Biochemist: The target is a bacterial cold-shock protein: MATGVVKWFDGRKGYGFIMGPGGQDVFVHYSALVCDGFKVLRQGQEVEYDMHSTSKGLQALAVRALKRRATTAASQV

The starting nanobody, numbered sequentially along its chain, is: QVQLVESGGGLVQAGGSLRLSCAASGITSSIVNEGWYRQAPGKERELVAGILVDSGAPYYADSVKGRFTISRDNAKNTVYLQMNSLKPEDTAVYYCAALAYLGTYKEYWGQGTQVTVSS

In silico complex, binder last:
């Protein structure tokens, strides 16, 4: 299990890249998303995923969006 | 900027079929994904099927694979859900939804159409 930030995702074509450990690009296809809705990711979104090394490079599986806590000084309720 | 109009819901016996339609209007060129969701009483809304607009690639919830087929008529900006081999468990309000991109992602939803499957 790894975490990273979405570099970009093309919602029309269903693929993009995550910035993985050390800033390496990790490919993500929409079929790897574990979500309740549309199979898209947003640029800058934090995700957790299973990182796999393939002959064509790094690929993400079981990709989940991470919810962020509110970042105000009050932190959370 | 995008309006969705649903049709095709109703009452059907188990084992029967229904076809839902969802016509999109407005700035439809901004739509990147479309799909169908459903919500049964006392349950959370769940994805049923979606379709990527550019590739036409469909995706389905496991519970409906093999029974439901999503398709899109690009000329009419209309998405269909063919529902075959219906079960009482498919009873829900079905919502058409579209995801549009105009600098940010925005979601648009229909008003919902009731599907009731009797045993």
């Amino acid at each position: 299990m790894a975490t990273g930030v979405v570099k970009w995702f093309d919602g029309r074509k269903g693929y993009g890249f995550i910035m993985g450990p050390g800033g390496q690009d990790v490919f993500v296809h929409y079929s790897a998303l574990v979500c309740d809705g549309f199979k898209v990711l947003r640029q800058g979104q934090e995700v957790e995923y299973d990182m796999h090394s393939t002959s064509k490079g790094l690929q993400a599986l079981a990709v989940r969006a991470l919810k962020r806590r509110a970042t105000t000084a009050a932190s959370q309720v | 900027q995008v309006q969705l109009v649903e049709s095709g819901g109703g009452l059907v016996q188990a084992g029967g079929s229904l076809r839902l339609s969802c016509a999109a209007s407005g700035i439809t060129s901004s739509i990147v994904n479309e799909g169908w969701y459903r919500q049964a009483p006392g349950k959370e809304r769940e994805l049923v099927a979606g379709i990527l607009v550019d590739s036409g690639a469909p995706y389905y919830a496991d519970s409906v694979k093999g029974r439901f087929t999503i398709s899109r008529d690009n000329a009419k900006n209309t998405v269909y859900l063919q529902m075959n081999s219906l079960k009482p468990e498919d009873t829900a309000v079905y919502y058409c939804a579209a995801l549009a991109y105009l600098g940010t992602y925005k979601e648009y939803w229909g008003q919902g159409t009731q599907v009731t499957v009797s045993s």

Structural biologist: All structures and outcomes here are computed rather than measured, with each effect judged by comparing how predicted interfaces score.

Biochemist: What does S55K do in CDR2?

Structural biologist: It is predicted to leave binding about the same, so the starting design remains the reference. Serine only grazes the target's R12. Lysine reaches the target's K13, but the binder's L52 lets go of that residue, so one contact may simply replace another.

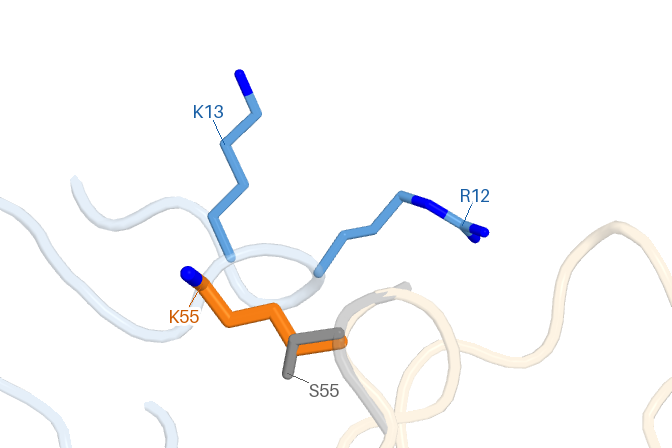
S55K beside target R12 and K13, with the old side chain gray, the new one orange and target residues blue. These views use one predicted model apiece and draw its polar contacts as dashes; a bond that most other predictions lack is treated as absent in the text.

Biochemist: And A57V, in the same loop?

Structural biologist: That candidate is inferior by the score and is dropped. Alanine rests against the target's Y30, while with valine no reliable binding arrangement emerges. Perhaps there is too little room for a branched side chain.

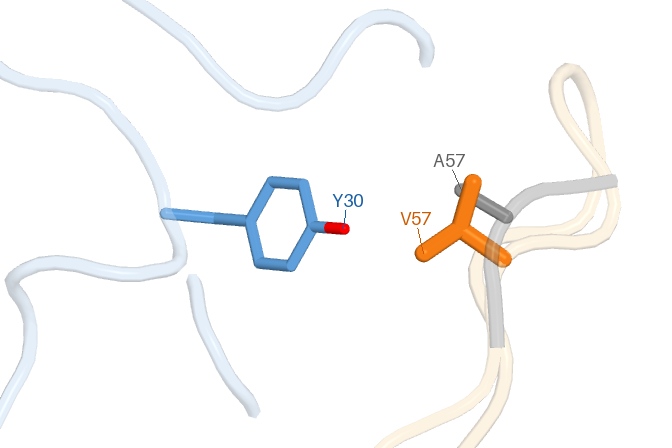
A57V with target Y30.

Biochemist: What about N33I and E34S together in CDR1?

Structural biologist: The pair is predicted to boost binding greatly, giving a new reference. Isoleucine lies against the target's F38, as asparagine did, and position 34 still hardly reaches it. The binder shifts, and its L52 leaves the target's K13. A hydrophobic side chain may suit the aromatic ring, but this candidate cannot separate the two substitutions.

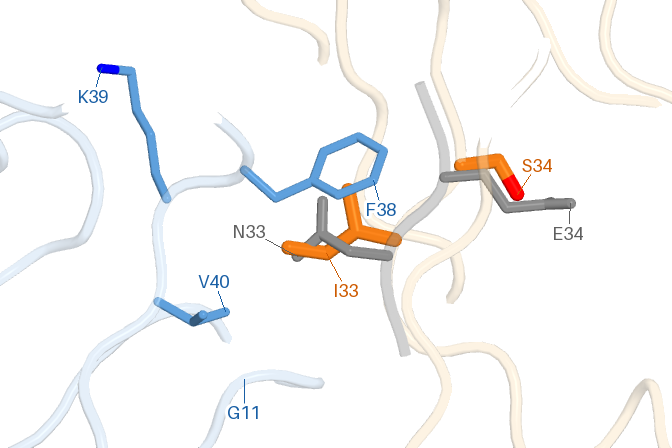
N33I and E34S with target G11, F38, K39 and V40.

Biochemist: How does G50I fare in CDR2?

Structural biologist: It is expected to be a weaker binder and is not kept. Glycine just brushes the target's F38. Isoleucine instead meets the target's G14 and H29, and the binder's Y37 gains a hydrogen bond to the target's K13 backbone. The added bulk probably pushes the binder into a less favorable position.

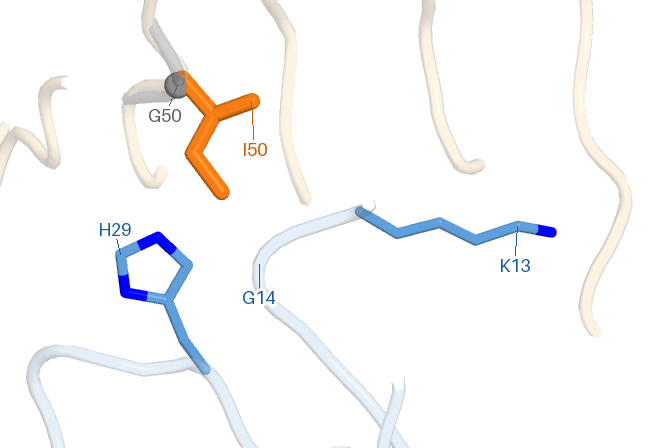
G50I with target K13, G14 and H29, the old binder overlaid on the new pose.

Biochemist: What happens with Y105F in CDR3?

Structural biologist: Predicted affinity hardly changes, and the reference stands. There, tyrosine hydrogen-bonds to the target's G11 backbone. Phenylalanine lacks the hydroxyl and, with the binder repositioned, sits against the target's F17, D25 and F27. Those contacts may offset the lost bond.

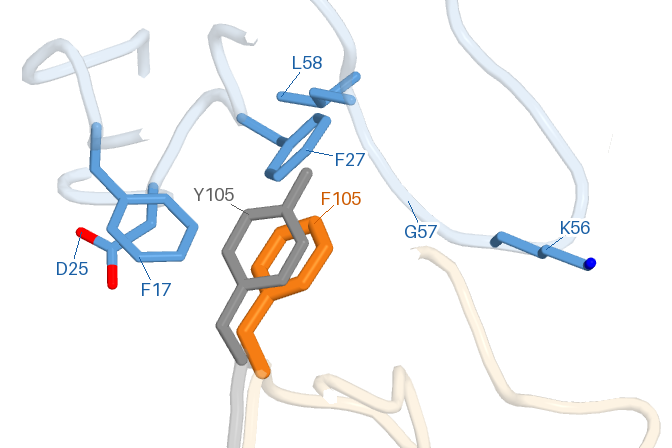
Y105F with target F17, D25 and F27, the old binder overlaid on the new pose.

Biochemist: And Y105L?

Structural biologist: This too is level by the score, so tyrosine stays. The binder moves, and leucine trades the G11 bond for packing and a backbone hydrogen bond with the target's R42. The binder's I31 also gains a backbone hydrogen bond to the target's R12, and its I33 reaches the target's V40, without net benefit.

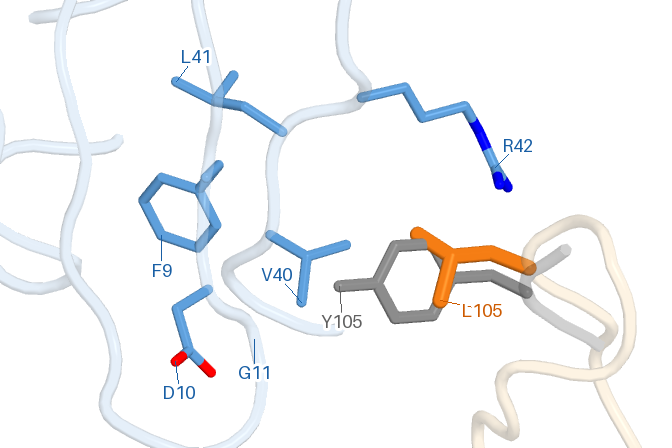
Y105L with target G11, V40 and R42.

Biochemist: What comes of combining L52T and P58W in CDR2?

Structural biologist: Together they are predicted to weaken binding, and neither is retained. Leucine leans on the target's Y30, which proline skims. After a shift, threonine contacts the target's H29 and tryptophan only grazes it, while the binder's I33 meets H29 and its Y37 meets the target's K13. Leaving Y30 may be the cost, but either substitution could be responsible.

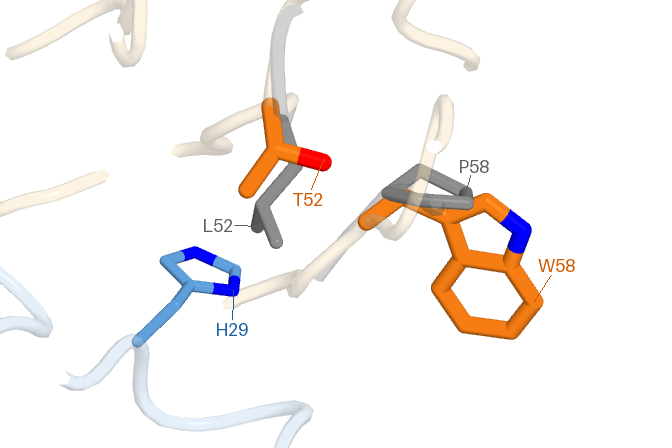
L52T and P58W with target H29, the old binder overlaid on the new pose.

Biochemist: What about L99V in CDR3?

Structural biologist: It is expected to reduce affinity sharply, so leucine stays. Leucine nestles against the target's F38 and V40, whereas the valine candidate has no dependable predicted placement. Valine is also hydrophobic but shorter, which suggests that reach and shape matter here.

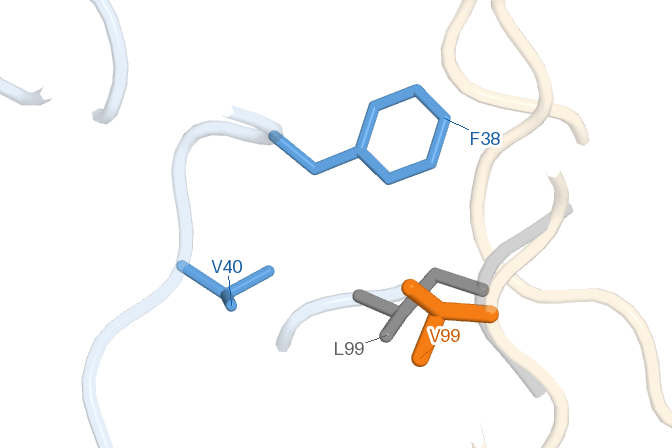
L99V with target F38 and V40, the variant overlaid on the earlier pose.

Biochemist: How does V32N do in CDR1?

Structural biologist: It is superior by the score and becomes the reference. Asparagine touches the target's G11 and R12, just as valine did. The gains lie elsewhere: the binder's I31 and D54 make backbone hydrogen bonds with R12, and its A57 contacts the target's Y30. A polar residue may settle better against this polar loop.

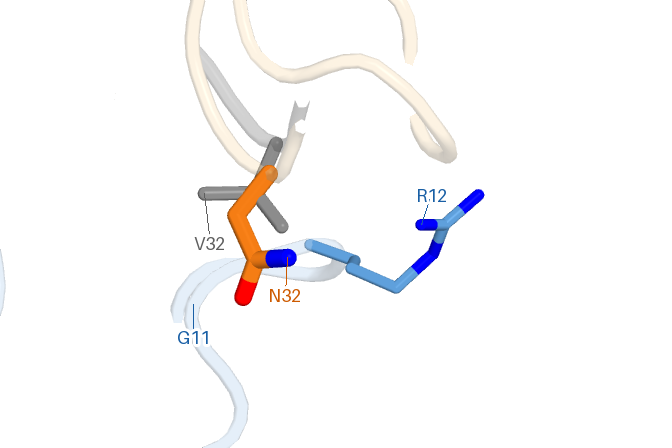
V32N with target G11 and R12.

Biochemist: And I33H next door?

Structural biologist: Histidine is predicted to strengthen binding and is carried into the reference. It keeps isoleucine's contact with the target's F38, adds K39 and V40, and hydrogen-bonds to the G11 backbone. A ring that can both pack and bond plausibly suits this mixed surface. The binder's N32 now bonds to the target's R12 backbone and its E107 reaches F38, although the new I31 and D54 bonds disappear, as does L47's contact with F38.

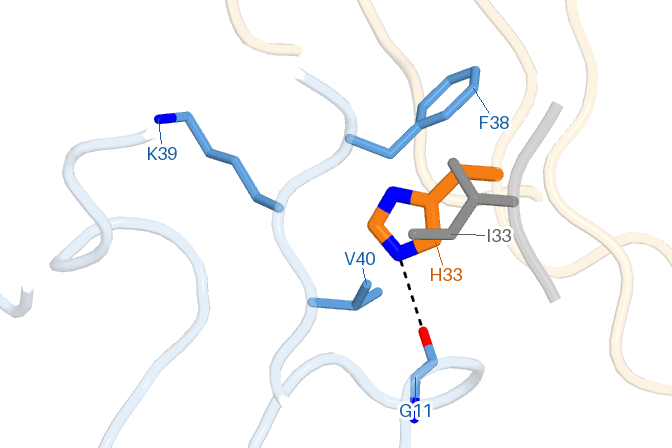
I33H with target G11, F38, K39 and V40.

Biochemist: What does S34E, restoring the original residue, do?

Structural biologist: Expected affinity is essentially unchanged, and serine stays. Both side chains only skirt the target's F38, though the binder's E107 loses contact with it. This hints that N33I drove the earlier paired gain, but the neighboring residues have changed since then.

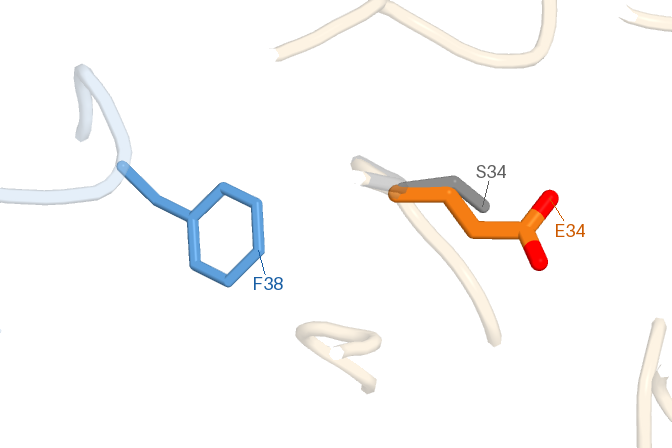
S34E with target F38, the old binder overlaid on the new pose.

Biochemist: What about Y59H in CDR2?

Structural biologist: That is expected to be a much weaker binder and is discarded. Tyrosine spans the target's Y30, F38 and K39 and hydrogen-bonds to the K39 backbone. With histidine, the complex cannot be predicted with confidence. The smaller ring probably cannot cover the same surface and reach that backbone.

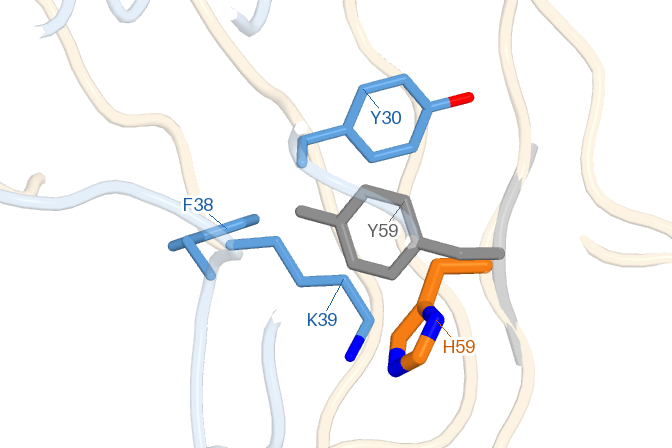
Y59H with target Y30, F38 and K39, the variant overlaid on the earlier pose.

Biochemist: How does S29W fare in CDR1?

Structural biologist: It ties with the reference by the score and is not adopted. Either residue makes a backbone hydrogen bond to the target's R12, which probably explains why side-chain size matters so little. The binder's Y105 picks up contact with the target's R42, to no evident advantage.

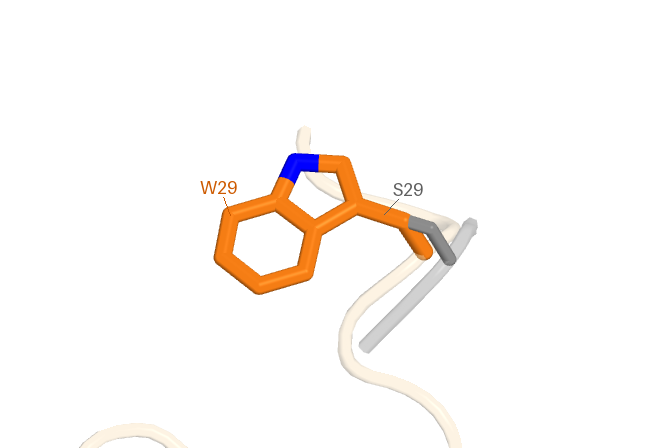
S29W, with no target residue close enough to be drawn.

Biochemist: And Y59F?

Structural biologist: It is predicted to diminish binding severely, so tyrosine remains. Phenylalanine still touches the target's Y30, F38 and K39 but loses the bond to the K39 backbone, pointing to the hydroxyl as important. The binder's H33 takes up a bond to that backbone and its I31 bonds to the target's R12, apparently without compensating. The N32 bond to R12 and the E107 contact with F38 also go.

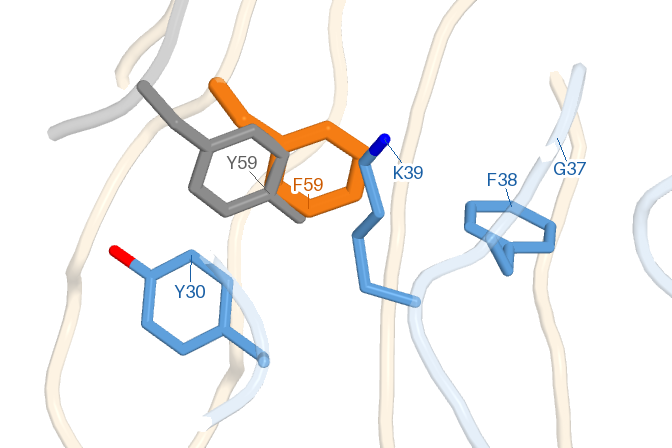
Y59F with target Y30, G37, F38 and K39.

Biochemist: What happens with D54L in CDR2?

Structural biologist: Predicted binding stays about level, and the reference is unchanged. Leucine keeps aspartate's contact with the target's R12 but cannot form its salt bridge, and the binder's S29 and N32 lose their hydrogen bonds to R12. The contacts do not explain why this costs so little.

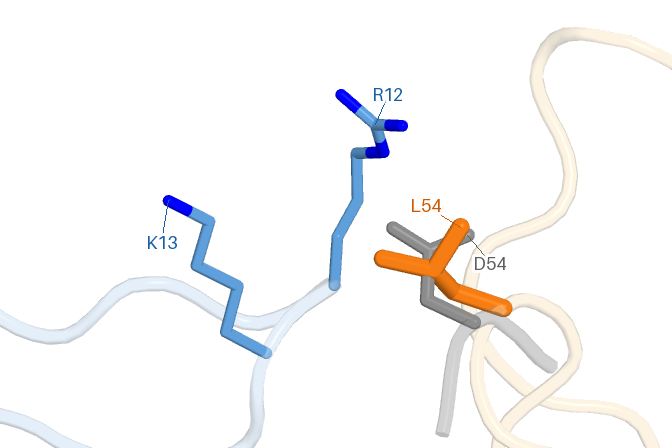
D54L with target R12 and K13.

Biochemist: What about Y105I?

Structural biologist: It is inferior by the score and is set aside. Isoleucine gives up the bond to the target's G11 backbone and lies against R42. The binder's N32 exchanges its bond to the target's R12 backbone for another to that residue, and its E107 leaves F38. Phenylalanine and leucine lost the G11 bond harmlessly in an earlier reference, so isoleucine's shape or the changed context may matter.

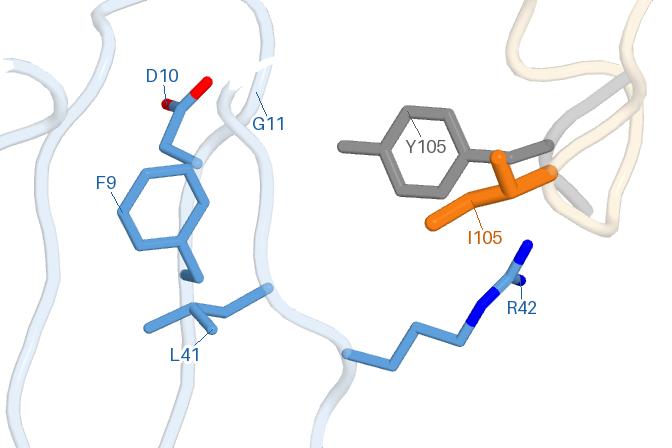
Y105I with target G11, L41 and R42.

Biochemist: And Y59M?

Structural biologist: Methionine is expected to reduce affinity greatly and is not kept. The binder adopts a different pose, with methionine against the target's Y30 and S31, and tyrosine's hold on F38 and K39 is gone. As with the other replacements here, the ring and hydroxyl seem to be needed together.

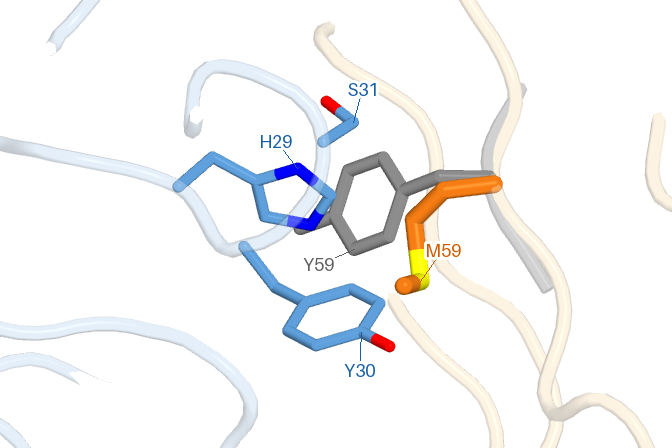
Y59M with target H29, Y30 and S31, the old binder overlaid on the new pose.

Biochemist: Which design comes out best overall?

Structural biologist: The one carrying V32N, N33H and E34S relative to the start. It is expected to be a far stronger binder, though its modelled interface is only moderately confident.

Its sequence is: QVQLVESGGGLVQAGGSLRLSCAASGITSSINHSGWYRQAPGKERELVAGILVDSGAPYYADSVKGRFTISRDNAKNTVYLQMNSLKPEDTAVYYCAALAYLGTYKEYWGQGTQVTVSS

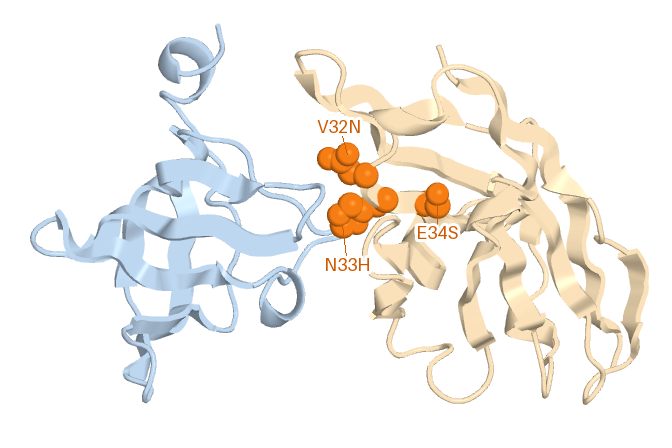
The final complex, with the target pale blue, the binder pale orange and side chains that differ from the start as orange spheres.

Biochemist: What does this target want from a binder?

Structural biologist: The predictions favor covering the target's F38 and neighboring Y30, K39 and V40, while hydrogen-bonding to exposed backbone. On the binder, that means tyrosine at 59 for its ring and hydroxyl, leucine at 99 for hydrophobic reach, and histidine at 33 to link this patch to the target's G11. Polar asparagine at 32 is favored beside the target's R12. Framework Y37 also contacts F38 and bonds to its backbone, though it was never varied.

Binder positions 29, 34, 54 and 55 tolerate the substitutions tried, and 105 tolerates some. The predictions argue against added bulk at 50 or 57, the L52T and P58W pair, isoleucine at 105 and, above all, shortening L99 or replacing Y59.